Side-chain edits in a minibinder for an HPt domain-containing protein

The target is an HPt domain-containing protein from Collimonas.

Target sequence: MDEMNKSKGSQPPPDPLLPLDESELGLDDLFLASARHDLAGIEQALASRDYSAVQQTTHRLKGAAMIFRMAAMVDATLHIEAVLNTGLAVDQAQLEAACAALRHQIELL

Starting binder, the first incumbent: PSIYDKLRVEISKLEPDKARQLISAVNDVEAAGTDPAKVKTALQEFVGLVLEFAGDKSGDLAELVSQLIEMHQ

The two are predicted to dock like this:
């Protein structure tokens, strides 16, 4: 990724207080693109009531969030997994709320 | 053992085609040494492949990738 492609969408924030970190390496753009892609897959699977796909894509995003030490996002993915892992029929309303909370965490990036 | 040696061990546990690509990418990070532009390019490629091929792998691989990123910050 040697140039700014349209899918990156990220510029260094104008905030002069932002420390030098993953943004200098361009890695926060990679994480954001990955997280948005996985969220879209989760939301599509949720709309189709495909709970296996929700579980698998959530697990993927959890791994990415762990790599980038995004504790709040890891917690949000664990909550989705907990809603899916009751041993009973999935509570769709609870799952929708958990996925909305994940979306909120991604929007804060 | 170096962080790169540890990474290669964990990567080798993956499906062979994915492991080959990740090994090549992590070797490029190691070869970039301290050159900031080469490190940036190689690390972006390696982390991109990790997210694509091994995003669902938690545990030792994820922790080592996190440590590699922190090492270059």
């Amino acid at each position: 990724m040697d140039e700014m492609n349209k899918s990156k969408g990220s510029q260094p924030p104008p905030d002069p207080l932002l420390p030098l970190d993953e943004s200098e390496l361009g890695l926060d753009d990679l994480f954001l693109a990955s997280a948005r892609h996985d969220l879209a897959g989760i939301e599509q699977a949720l709309a189709s009531r495909d709970y296996s796909a929700v579980q698998q894509t959530t697990h993927r995003l959890k791994g990415a969030a762990m790599i980038f030490r995004m504790a709040a996002m890891v917690d949000a993915t664990l909550h989705i997994e907990a809603v899916l892992n009751t041993g009973l029929a999935v509570d769709q309303a609870q799952l929708e709320a958990a996925c909305a909370a994940l979306r909120h965490q991604i929007e804060l990036l | 053992p170096s962080i790169y040696d540890k990474l290669r061990v964990e990567i080798s546990k993956l499906e062979p085609d994915k492991a080959r690509q990740l090994i090549s990418a992590v070797n490029d990070v190691e070869a970039a040494g301290t050159d900031p532009a080469k490190v940036k390019t190689a690390l972006q490629e390696f982390v991109g492949l990790v997210l694509e091929f091994a995003g669902d792998k938690s545990g030792d691989l994820a922790e080592l990738v996190s440590q590699l990123i922190e090492m270059h910050q």

Every structure and outcome here is a computed view of the interface, not a laboratory measurement.

The first design changes binder lysine 40, in helix 3, to glutamate. The predicted effect on binding is negative. Lys40 rests against target Leu25, whereas Glu40 lies against target Glu22, and binder Gln44 shifts its packing from target Leu25 to Leu27. Bringing like charges together plausibly accounts for the loss. The starting design remains the incumbent.

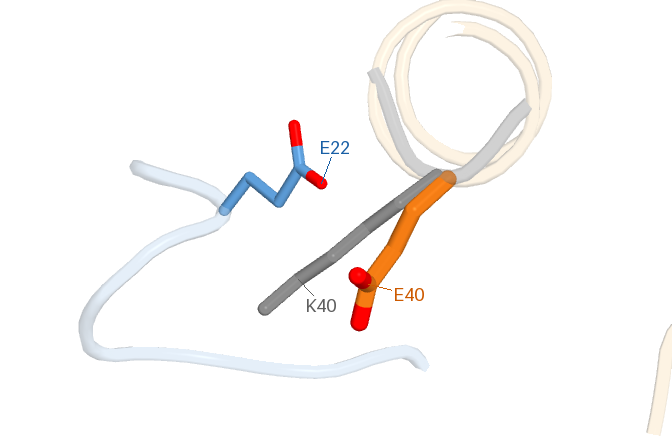
Lysine 40 to glutamate near target Glu22, with the old binder laid onto the new pose, the old side chain gray, the new one orange and target residues blue. Dashes in these pictures mark polar contacts in a single prediction; the discussion ignores those that don't recur across predictions.

Changing glutamine 73 to arginine, at the binder's C-terminus, leaves predicted affinity about the same. Gln73 only grazes target Asp21 and Glu22, while Arg73 settles against Glu22 and forms a salt bridge. Elsewhere, target Arg69 gains a hydrogen bond from binder Ser66 but loses its salt bridge to binder Glu70. The gains and losses may cancel, and the edit is not kept.

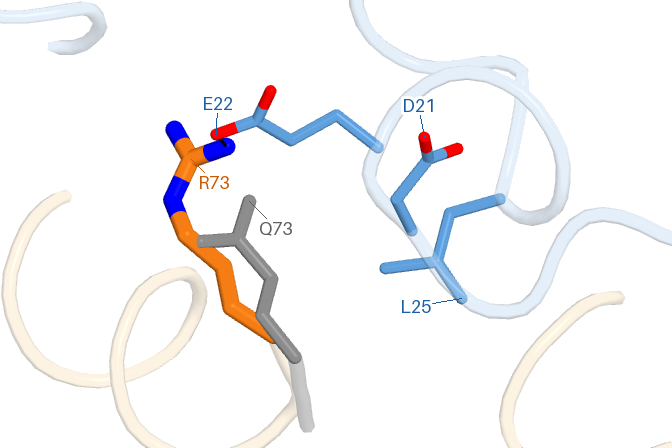
Glutamine 73 to arginine, with target Asp21, Glu22 and Leu25.

With glutamate 52 changed to histidine in binder helix 3, predicted affinity stays roughly level. Both residues make a backbone hydrogen bond to target Arg60, which may explain why the side chain matters little. Binder Asp56 lets go of target His59 and Arg60 without evident net cost. The incumbent stands.

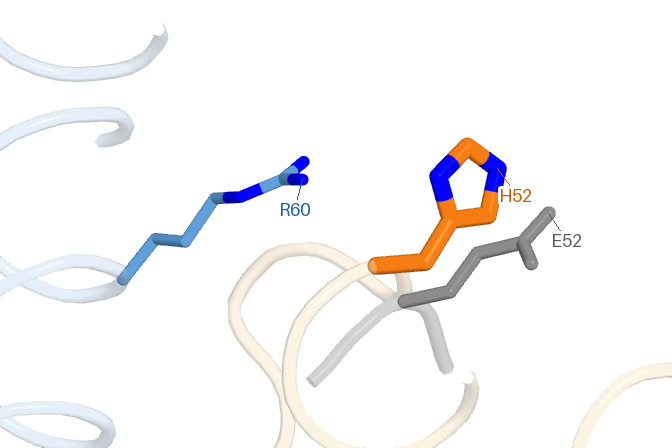
Glutamate 52 to histidine, beside target Arg60.

For glycine 59 to methionine, in binder helix 4, the computed result is essentially unaltered binding. Glycine hardly reaches target Met66, whereas methionine lies against it. A long, flexible side chain loses freedom when it settles, which could offset the added nonpolar contact. The edit is set aside.

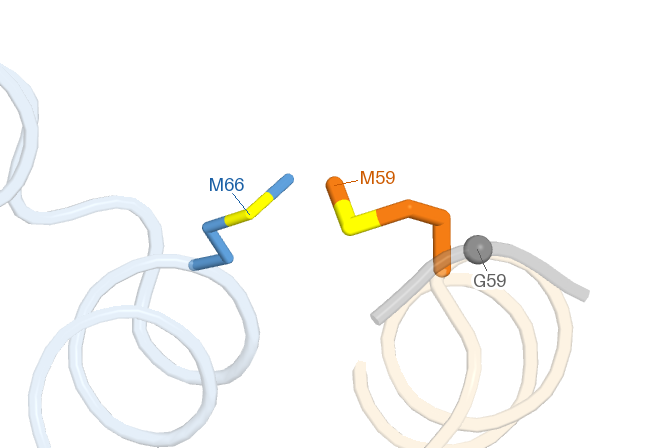
Glycine 59 to methionine, beside target Met66.

The next design changes leucine 51, in binder helix 3, to asparagine. The predicted effect on binding is strongly negative. In the incumbent, Leu51 nestles among target Leu30, Ala64 and Phe68. The variant cannot be placed reliably on the target, so its contacts are unknown. A likely explanation is that a polar amide gives up hydrogen bonds to water and finds no replacements among these nonpolar side chains. Leucine stays.

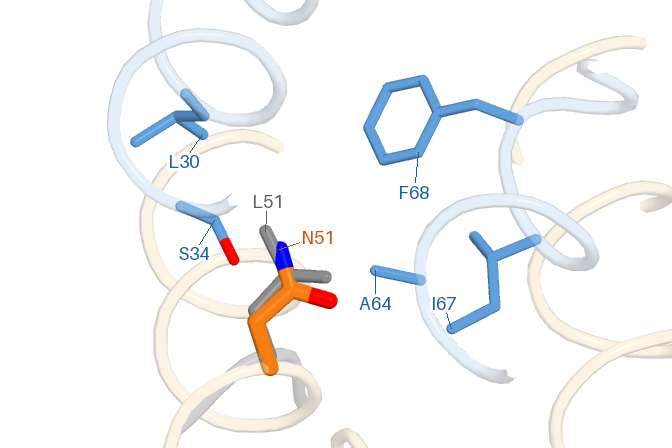
Leucine 51 to asparagine, laid onto the incumbent's pose, with target Leu30, Ala64 and Phe68.

Shortening glutamine 44 to asparagine in binder helix 3 leaves modelled affinity largely unchanged. Gln44 touches target Leu25 and hydrogen-bonds to its backbone, while Asn44 meets target Leu30 instead. Binder Lys40 also leaves Leu25, bonding to the backbone of target Glu22. This target loop seems to accept more than one arrangement of polar partners. The incumbent keeps glutamine.

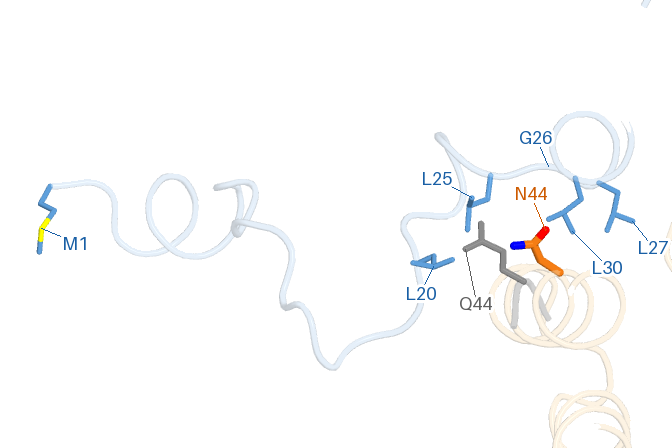
Glutamine 44 to asparagine, with target Leu25, Gly26, Leu27 and Leu30.

When binder leucine 51 becomes aspartate, predicted affinity drops sharply. No dependable bound arrangement emerges, so the explanation rests on leucine's contacts with target Leu30, Ala64 and Phe68. Burying a charge there should be costly. Since neutral asparagine also fares badly, however, the shared problem is probably the loss of hydrophobic packing. The edit is rejected.

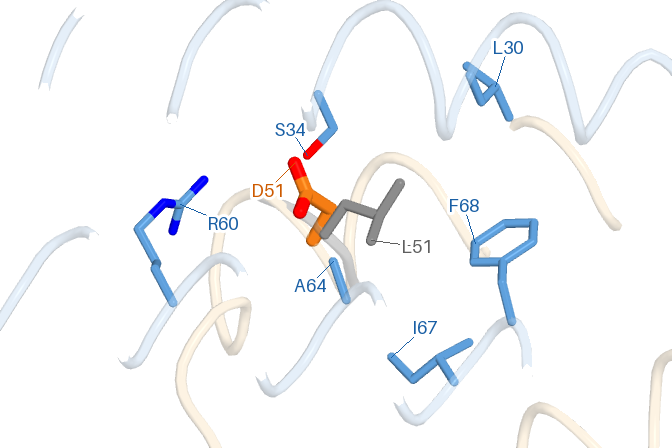
Leucine 51 to aspartate, laid onto the incumbent's pose, with target Leu30, Arg60, Ala64 and Phe68.

For alanine 62 to isoleucine, in binder helix 4, the computed result is tighter binding. Alanine's methyl group only brushes target Ile67, while isoleucine fits against both Met66 and Ile67. Binder Lys57 also comes to rest on target Ile67, and binder Ile69 on target Phe68, although binder Asp56 loses target His59 and Arg60. The larger branched side chain probably covers nonpolar surface that alanine leaves open. This design becomes the incumbent.

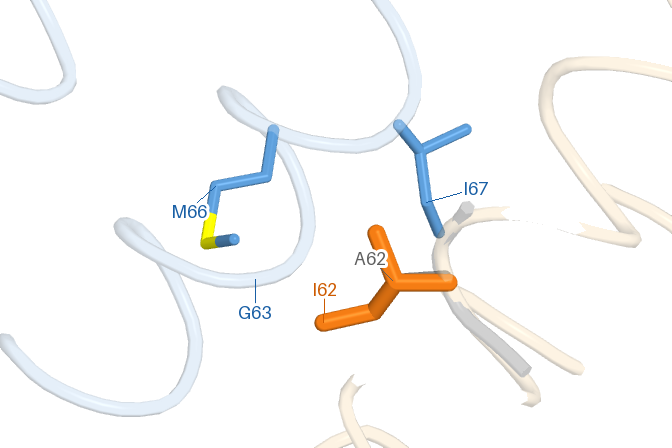
Alanine 62 to isoleucine, with target Gly63, Met66 and Ile67.

On that background, lysine 57 is changed to leucine in the loop between binder helices 3 and 4. The predicted effect on binding is positive. Its own contacts do not explain this, since Lys57 leans on target Ile67 and Leu57 scarcely meets it.

The new packing appears along helix 3: binder Val50 reaches target Ile67, binder Leu51 reaches target Phe31, and binder Ala54 meets target Arg60, while the backbone hydrogen bond from Leu51 to Arg60 is lost. Leucine may let the helix seat more closely, or removing a positive charge near Arg60 may help. The new incumbent carries both Leu57 and Ile62.

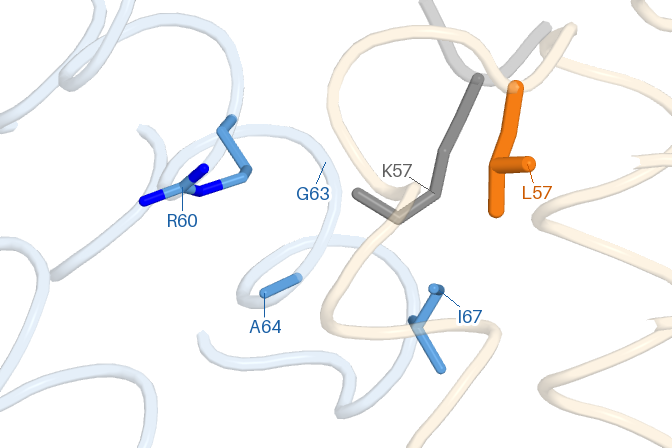
Lysine 57 to leucine, with target Arg60, Gly63, Ala64 and Ile67.

Changing glutamate 63 to aspartate in binder helix 4 leaves expected affinity about where it is. Both acids form a salt bridge with target Arg69, whose long side chain can presumably adjust to a shorter partner. The incumbent retains glutamate.

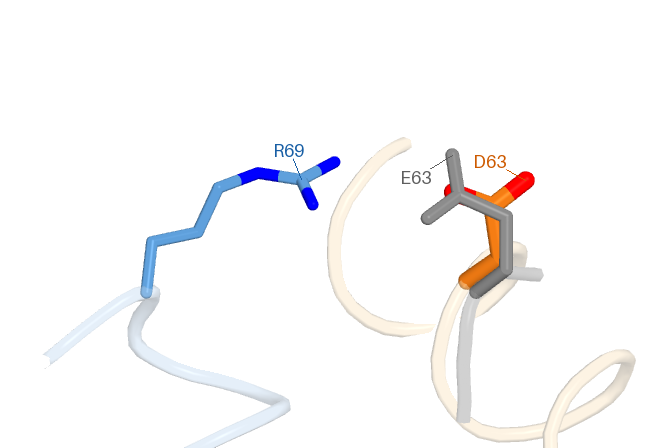
Glutamate 63 to aspartate, beside target Arg69.

With leucine 43 changed to tyrosine in binder helix 3, predicted affinity holds roughly steady. Leu43 contacts target Leu27, and the aromatic ring spans both Leu25 and Leu27. Binder Ile69 and His72 also pick up target Glu22 and Leu25, respectively. There appears to be room for a larger residue, but broader contact with this loop brings no clear advantage, and the edit is dropped.

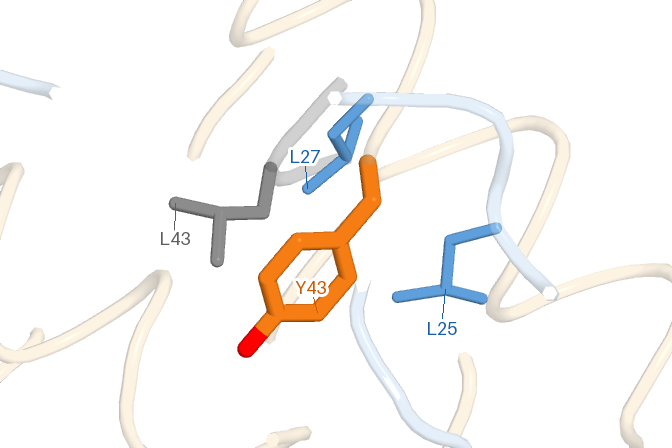
Leucine 43 to tyrosine, with target Leu25 and Leu27.

For threonine 41 to valine, also in binder helix 3, computed binding is much the same. The edit replaces a hydroxyl with a methyl group while preserving the branched shape. Neither residue has a lasting contact with the target, which fits the neutral outcome. The incumbent is unchanged.

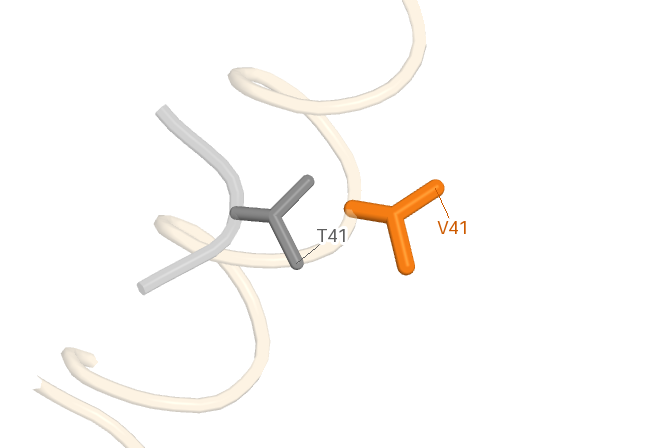
Threonine 41 to valine, with no target residue close enough to draw.

The next design changes binder lysine 40 to arginine. The predicted effect on binding is neutral. Arginine lies against target Leu25 as lysine does. Set beside the glutamate variant, this suggests that either long, positive side chain suits a loop in which Leu25 neighbours the acidic target residues Glu22 and Glu24. Lysine is retained.

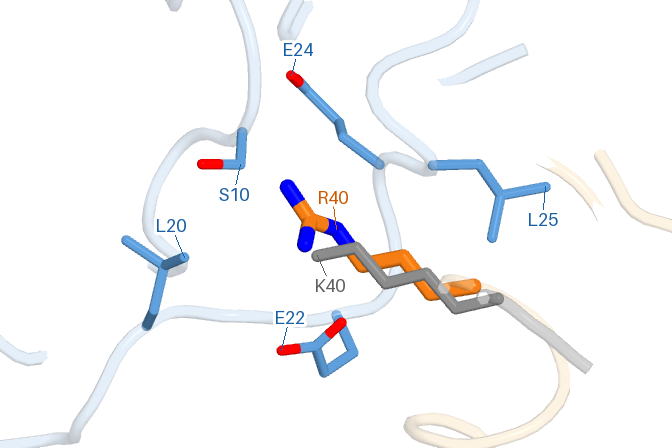
Lysine 40 to arginine, with target Glu22, Glu24 and Leu25.

Changing valine 47 to methionine in binder helix 3 makes little difference to predicted affinity. Val47 sits among target Leu27, Leu30 and Phe68, and Met47 keeps only Leu27 and Phe68. Binder Val50 also loses target Ile67, and binder Leu51 loses target Phe68. Methionine may supply enough nonpolar surface to make up for disturbing its neighbours. The incumbent keeps valine.

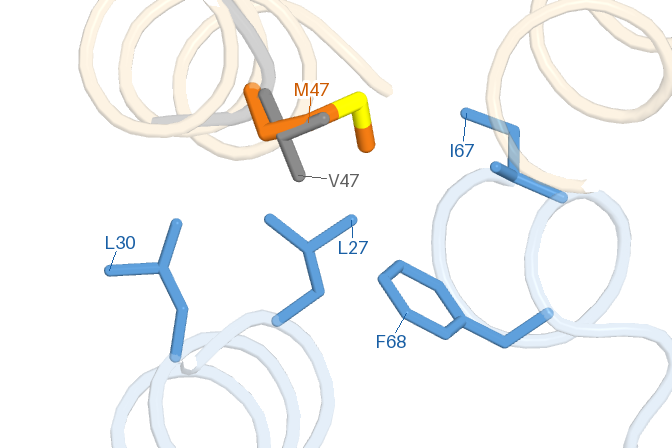
Valine 47 to methionine, with target Leu27, Leu30, Ile67 and Phe68.

When glutamate 70 in binder helix 4 becomes tyrosine, predicted affinity stays about the same. Glu70 forms a salt bridge with target Arg69. Tyr70 instead lies against target Leu20 and Arg69 and hydrogen-bonds to the backbone of target Phe68. Binder Glu63 also loses its bridge to Arg69, while binder Ser66 gains a hydrogen bond to it. Packing and hydrogen bonding seem to replace charge pairing at about equal value. The edit is not carried forward.

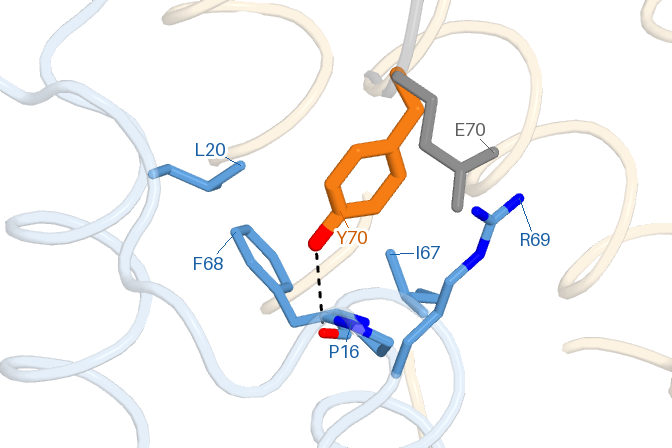
Glutamate 70 to tyrosine, with target Leu20, Phe68 and Arg69.

For binder glutamate 63 to glutamine, the computation gives essentially unaltered binding. The neutral amide gives up the salt bridge to target Arg69 and finds no steady partner. That bridge therefore seems to contribute little, perhaps because water competes for the charges, or because binder Glu70 still pairs with the same arginine. The incumbent stands.

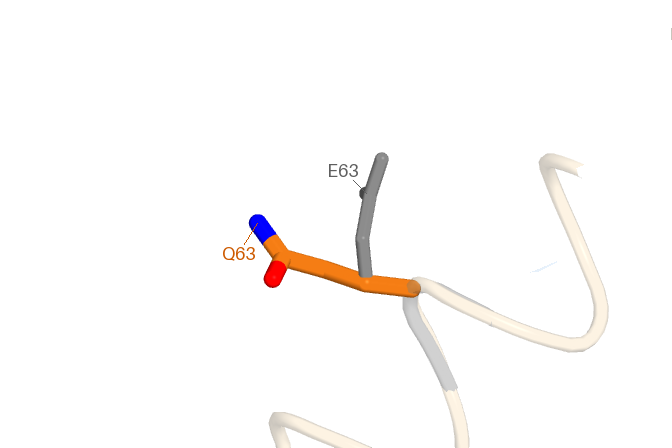
Glutamate 63 to glutamine, with the old binder laid onto the new pose and no target residue near enough to draw.

In binder helix 2, valine 26 is changed to leucine. The predicted effect on binding is neutral. Neither side chain consistently touches the target, and the binder apparently accommodates the extra carbon without altering the interface. Valine stays.

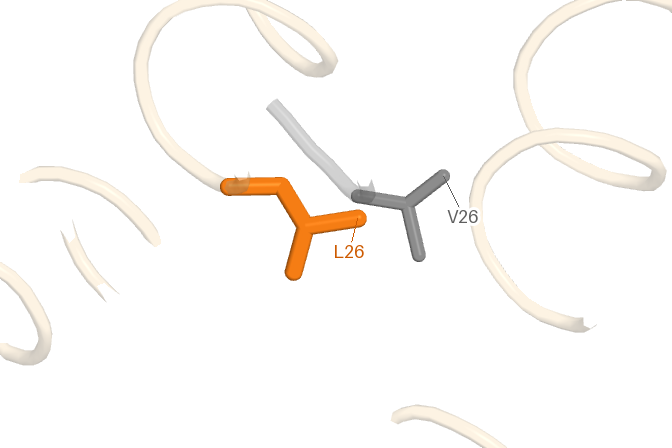
Valine 26 to leucine, with no target residue within drawing range.

The best design of the series combines alanine 62 to isoleucine with lysine 57 to leucine. It is predicted to bind far better than the starting design, and its interface is modelled with confidence.

Final binder sequence: PSIYDKLRVEISKLEPDKARQLISAVNDVEAAGTDPAKVKTALQEFVGLVLEFAGDLSGDLIELVSQLIEMHQ

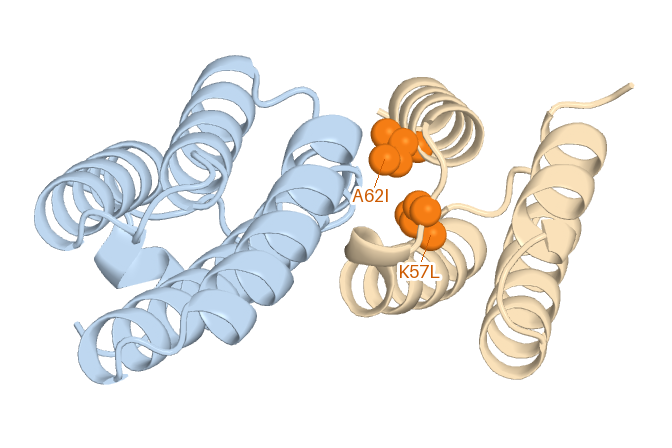
The final complex, with the target pale blue, the binder pale orange and the edited binder side chains Leu57 and Ile62 as orange spheres.

The predictions favor a binder that covers the target's nonpolar helical surface, especially Leu27, Leu30, Phe31, Ala64, Met66, Ile67 and Phe68. On the binder, that means leucine at position 51, the most sensitive site tested, supported by hydrophobic side chains at 43, 47, 50, 65 and 69. Tyrosine at 43 and methionine at 47 are tolerated. Isoleucine is favored over alanine at 62 and, with it in place, leucine over lysine at 57, possibly through an indirect effect.

The binder's polar contacts look more adaptable. Positions 44, 63 and 70 each accept a different side chain with little predicted change, and adding a salt bridge at 73 brings no net gain. Position 40 is best served by lysine or arginine among the residues tried. What the predictions disfavor is glutamate at 40, beside the target's acidic loop, and above all a small polar or acidic residue in place of binder Leu51.